Mutating a minibinder against 4a-hydroxytetrahydrobiopterin dehydratase

Our target was 4a-hydroxytetrahydrobiopterin dehydratase from Pseudoteredinibacter isoporae.

Target sequence: MSDRQMPAHDAFLFPAETLPLPVLKPYQSDEQAIAPDLVESQLLERGLSATGWQLLATAGEPLEIVRSYAFDRYLAGVSFVHCVAAAAEAVDHHPEIKLAYRRVELRWSTHFVKGIHRNDLDMAKYSDELFNALSHRSTS

Starting minibinder sequence: SEIERIKRIVNKLVAYLVEDAGERGISADEDLLYAEFLSFYIVARAKGMDGEEAAREALRLLKDFLREQYPESTERALRRVEADE

Predicted structure:
């Protein structure tokens, strides 16, 4: 016998009503990464610093941007990973995804430019939108 | 609006399905089912559908997915959704 109340799922938001799926154009042969000293200001300007995105420098690897997301349930994190994977496949641009218990870490970078590209910032924003859509039971 | 109508249908369908499955001892999870819907929606948008078209397509695909995974619970849940209309 279920004791579950009807949840506030009617507050559920579609990502497309707030942020469209990014259009990632083919790279030009002279396409370049965002200058490393400009990445943090770009994160700030796009509101990504406010949601927890940070620059990650790992020795011997290209620069990345990274955020960790927390969930109330393991399967809520799995659901987020599922949606991120669907978006990544749809635009042919893929993050590193780590799911550990009730946390998901996403890292975005662009292999073609060996660093951080506008596409990484767009997908980070879209990742936040997916998180918000799946967490619609909060006050957002 | 059409978006709001589809949101209500998805909410009811998922809620009724999870309730019915639970009564039968079948595991069904709300977060995973919403993720299925959103993933269908994302793919539809990527194919060029607008928001209303994508929502309709995603709902159609969700119903097909649920019929495959939870055939008896889905049919009972769909009848309840239809009765509310």

Every structure and binding outcome here was computed, with no experimental measurement behind it.

We began with Y34V, in the binder's second helix, which was flagged as a possible affinity gain. The binder's Tyr34 had hydrogen-bonded to the target's His9 and rested against Phe12. Valine kept only Phe12, while the binder's Val10 and Asn11 also came to touch that ring. Perhaps the smaller side chain let the target loop settle closer. This variant became the parent.

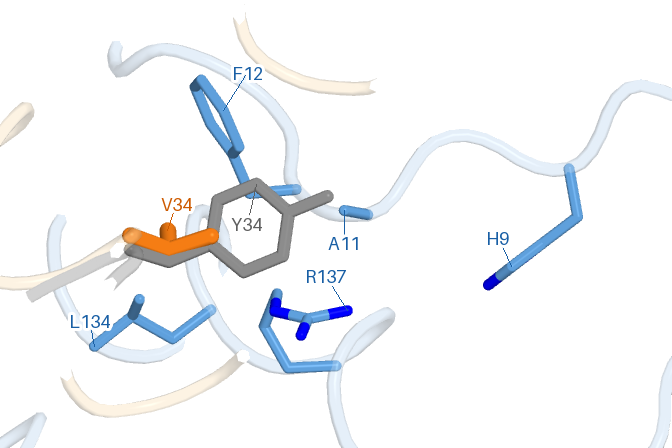
Y34V near the target's His9 and Phe12, with the old side chain gray, the new one orange and target residues blue. In every panel, a dashed line is a polar contact in that particular model; some don't hold up in repeat predictions, and the text doesn't count them.

Under D31Y, predicted affinity fell sharply. The binder's Asp31, early in helix 2, had formed a salt bridge with the target's Arg73, touched Ala76 and made a backbone hydrogen bond with Ser79. The tyrosine variant could not be placed reliably, plausibly because a bulky neutral ring had replaced a small charged group.

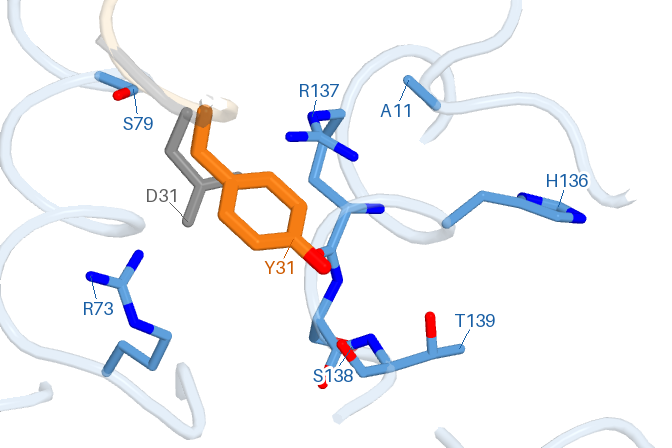
D31Y laid onto the parent's pose, near the target's Arg73 and Ser79.

One would have expected the next variant, L38M, to bind about as tightly as the parent. Midway along helix 2, methionine kept leucine's contacts with the target's Pro15 and Cys83 and traded Leu134 for Phe12. It looked like an even exchange of hydrophobic packing, and leucine stayed.

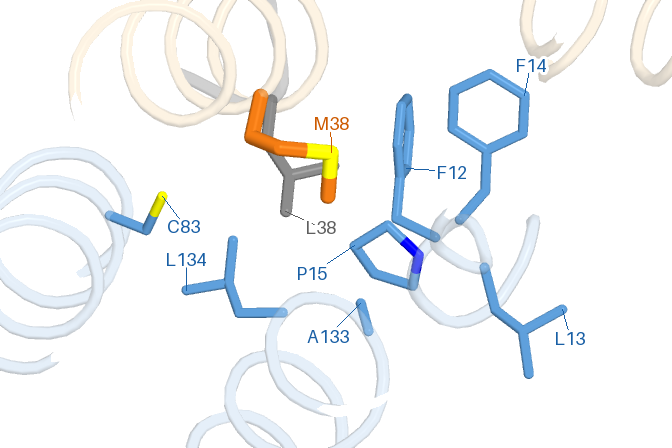
L38M beside the target's Phe12, Pro15, Cys83 and Leu134.

D31N was flagged for a possible large loss of affinity. Asparagine has nearly the shape of aspartate but no charge, and it only grazed the target's Arg73 and Ser79. Together with the tyrosine result, this suggested that the salt bridge mattered.

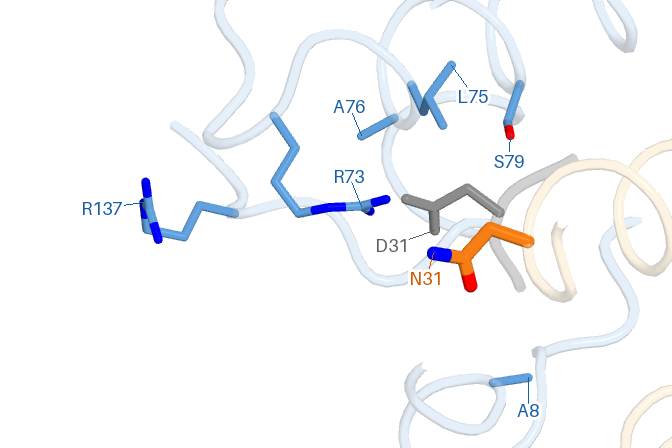
D31N with the target's Arg73, Ala76 and Ser79.

With V34W and A35H together, computed affinity dropped steeply. The binder's Val34 had lain against the target's Phe12, and its Ala35 against the target's Ser79 and His82. No dependable arrangement emerged with the larger rings. Crowding seemed likely, though neither mutation could be blamed alone.

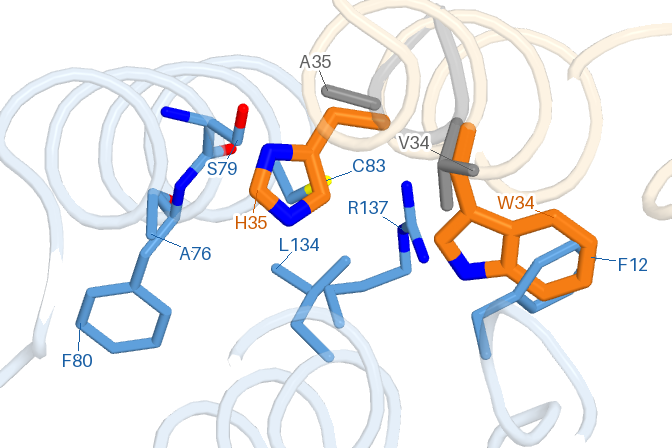
V34W and A35H laid onto the parent's pose, near the target's Phe12, Ser79 and Cys83.

The variant combining E30A and R45Q was expected to bind more tightly than the parent. Binder position 30 had no steady target contact before or after. Farther along helix 2, Arg45 had leaned on the target's Pro20, whereas glutamine touched both Pro20 and Leu21 and hydrogen-bonded to the backbone of Leu19 and Leu21. An amide can both donate and accept hydrogen bonds, which may have suited this loop, but neither mutation was tested separately. Both were carried forward.

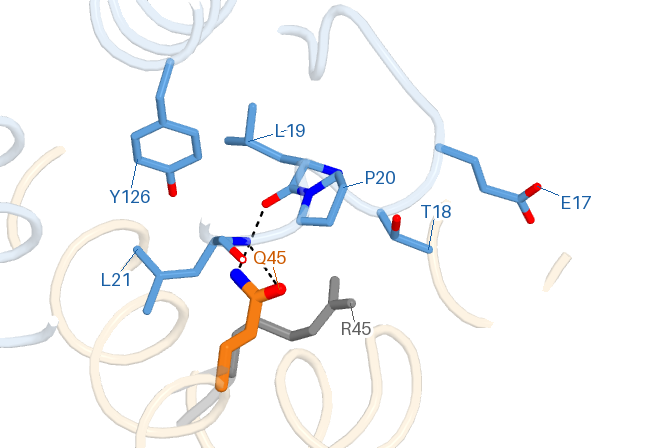
R45Q beside the target's Leu19, Pro20 and Leu21.

I42L drew a flag for a possible large drop in affinity. In helix 2, Ile42 had sat against the target's Cys83 and Ala87. Leucine kept Ala87 but left Cys83 for Leu21 and Tyr126, and the binder's Gln45 lost its packing against that same Leu21. Since the side chains are isomers, the position of the branch apparently mattered.

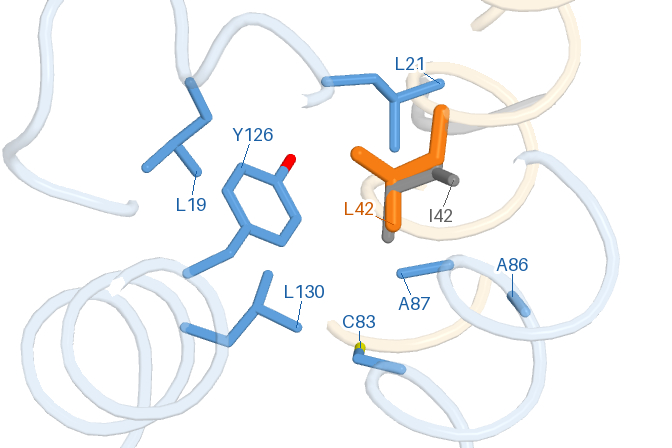
I42L among the target's Leu21, Cys83, Ala87 and Tyr126.

Under A46F, modelled affinity went down a long way. Alanine, a helical turn beyond the binder's Ile42, had scarcely reached the target's Leu21 and Ala90, and phenylalanine packed against both. However, the binder's Asn11 lost its hold on the target's His9 and Ala11. The added bulk may have disturbed the fit elsewhere.

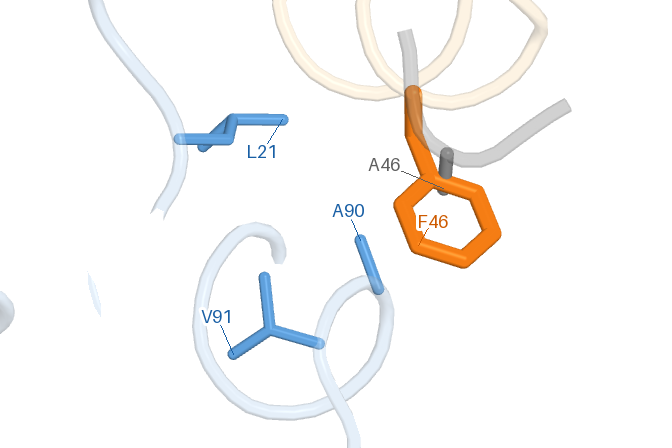
A46F near the target's Leu21 and Ala90.

Pairing F37L with A46F gave a variant expected to bind far more weakly than the parent. Leucine kept the old ring's contacts with the target's Phe12 and Phe14, and the new phenylalanine again met Leu21 and Ala90. Hydrogen bonds to the target's Ala11 and Leu19 disappeared, as did packing between binder Leu32 and target Leu75. Because A46F had fared badly alone, this told us little about F37L.

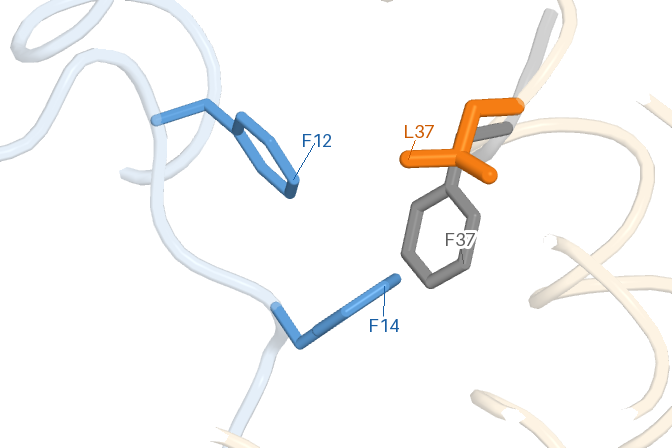
F37L with the target's Phe12 and Phe14.

In helix 1, I3Y was flagged as a possible affinity loss. Isoleucine had only brushed the target's Glu17 and Thr18, while tyrosine hydrogen-bonded to the backbone of Pro15 and Glu17. Meanwhile the binder's Asn11 let go of the target's His9 and Ala11, so the new bonds may not have repaid the rearrangement.

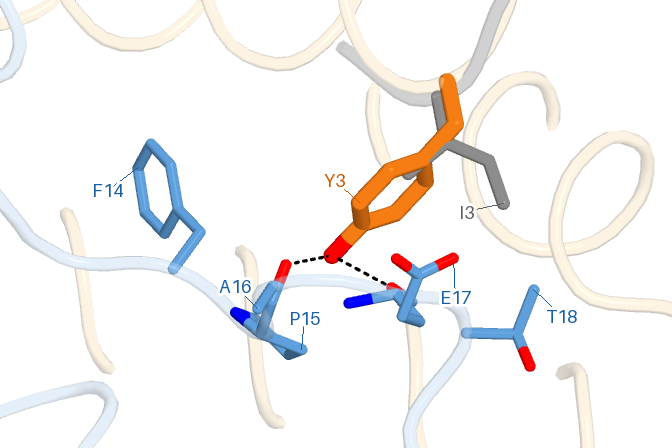
I3Y beside the target's Pro15, Glu17 and Thr18.

Under A35G, predicted affinity went up. Alanine had packed against the target's Ser79 and His82. Glycine made a backbone hydrogen bond with Ser79, and the binder's Ile42 gained the target's Ala86, although binder Asn11 lost hydrogen bonds. Glycine usually costs helix stability, but removing the methyl group may have let the binder and target helices draw closer. This became the parent.

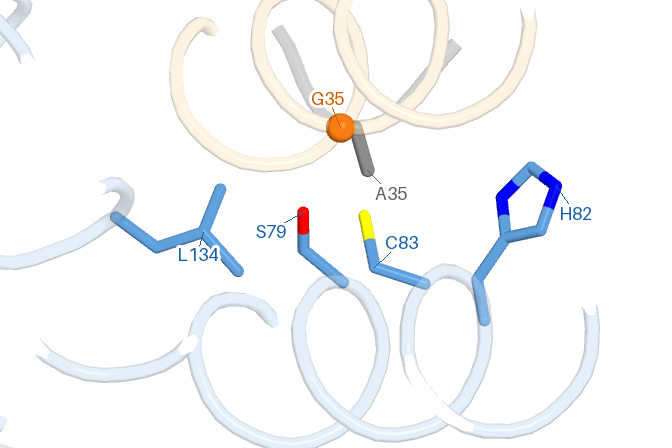
A35G facing the target's Ser79, His82 and Cys83.

One would have expected E36Q to bind about as well as its parent. Acid and amide alike made only glancing contact with the target's His82, so the charge seemed to matter little here. The mutation was not kept.

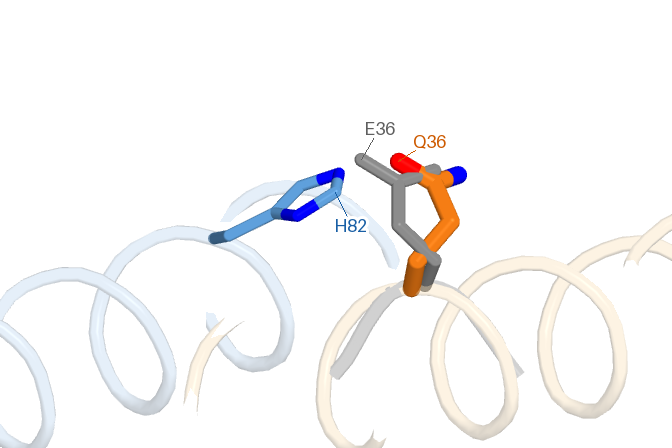
E36Q near the target's His82.

D29N with L38N was flagged for a possible large affinity loss. In the binder loop before helix 2, Asn29 still touched the target's Leu75 but lacked aspartate's salt bridge to Arg73. The binder's Asn38 kept the target's Cys83 but lost Leu130 and Leu134, and the binder shifted. Losing the charge, putting a polar group in a hydrophobic patch, or both could have been responsible.

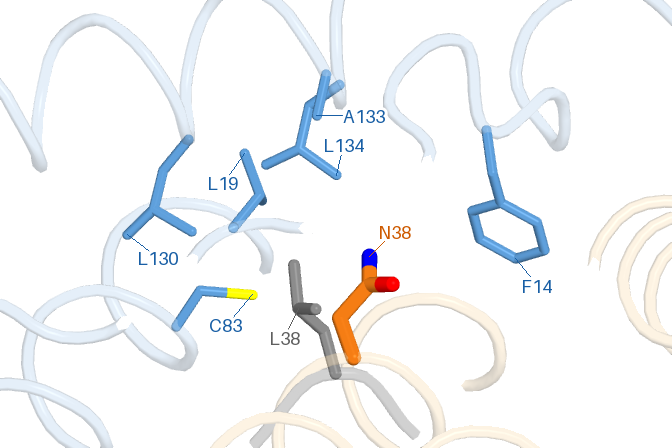
L38N among the target's Cys83, Leu130 and Leu134.

Under N11W, computed affinity held roughly steady. This helix 1 position exchanged contact with the target's Phe12 for contact with His9. The large ring apparently brought no net benefit, and asparagine stayed.

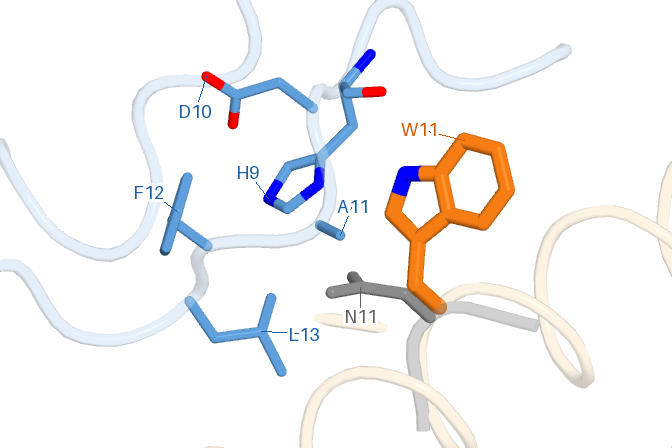
N11W beside the target's His9 and Phe12.

The variant with L32I and F37K was expected to bind much more weakly than the parent. Binder position 32 kept the target's Leu75 but lost Val78 and Ser79, while position 37 moved from the target's Phe14 to Phe12. The binder also lost its Asp29 salt bridge and its Ser39 hydrogen bond. Altered branching or a charge in place of a ring could each have loosened the fit.

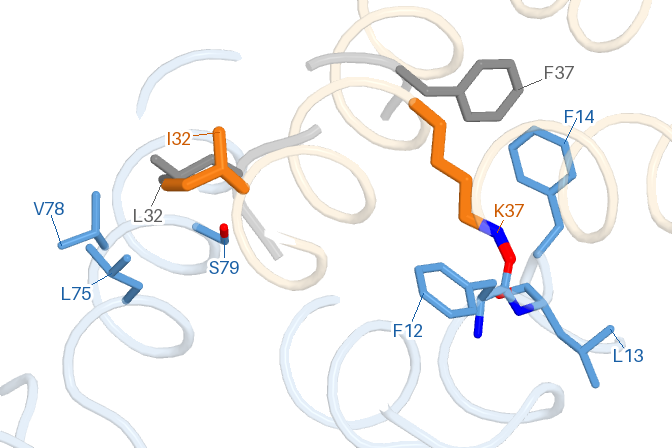
L32I and F37K with the target's Phe12, Phe14, Leu75, Val78 and Ser79.

L32A with I42L was flagged as a possible severe loss of affinity. The binder's Leu32 and Ile42 had both gripped the target helix, between Leu75 and Ala87, and the variant found no convincing placement. Alanine probably removed useful packing, but I42L had already been costly alone.

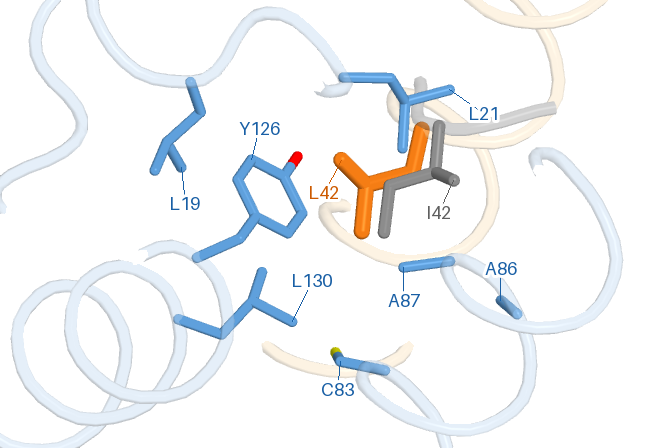
I42L near the target's Cys83, Ala86 and Ala87.

The best design therefore carried Y34V, E30A, R45Q and A35G. It had a confidently modelled interface and was predicted to bind far better than the start.

Final sequence: SEIERIKRIVNKLVAYLVEDAGERGISADADLLVGEFLSFYIVAQAKGMDGEEAAREALRLLKDFLREQYPESTERALRRVEADE

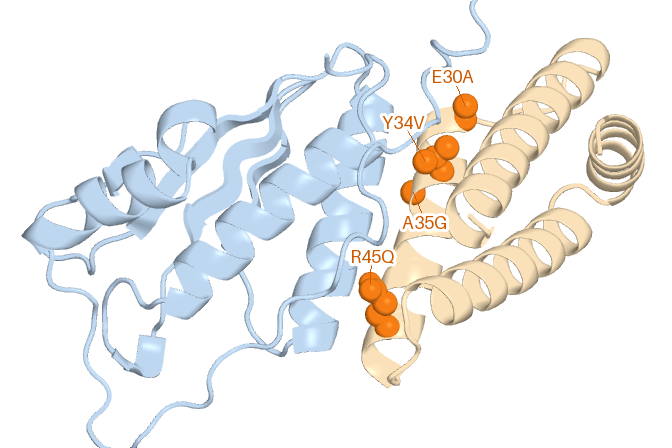
The final complex, with the target pale blue, the binder pale orange and side chains that differ from the start as orange spheres.

So what did this target want? The predictions favored an interface carried mainly by the binder's second helix, with acidic Asp29 and Asp31 at its start facing the target's Arg73. They favored hydrophobic side chains at binder Leu32, Leu38 and Ile42 against the target's helices, with methionine tolerated at 38, and compact Val34 and aromatic Phe37 against the target's Phe12 and Phe14. Glycine was preferred at binder position 35, opposite the target's Ser79. The binder's Ser39 offered a hydrogen bond to the target's His82, and binder Gln45, introduced together with Ala30, met the target's Leu21.

The predictions went against neutralizing the binder's Asp31, moving the branch of Ile42, and adding rings at position 3, at 46, or at 34 and 35 together. On this surface they tended to favor matched charge and a close fit over added bulk.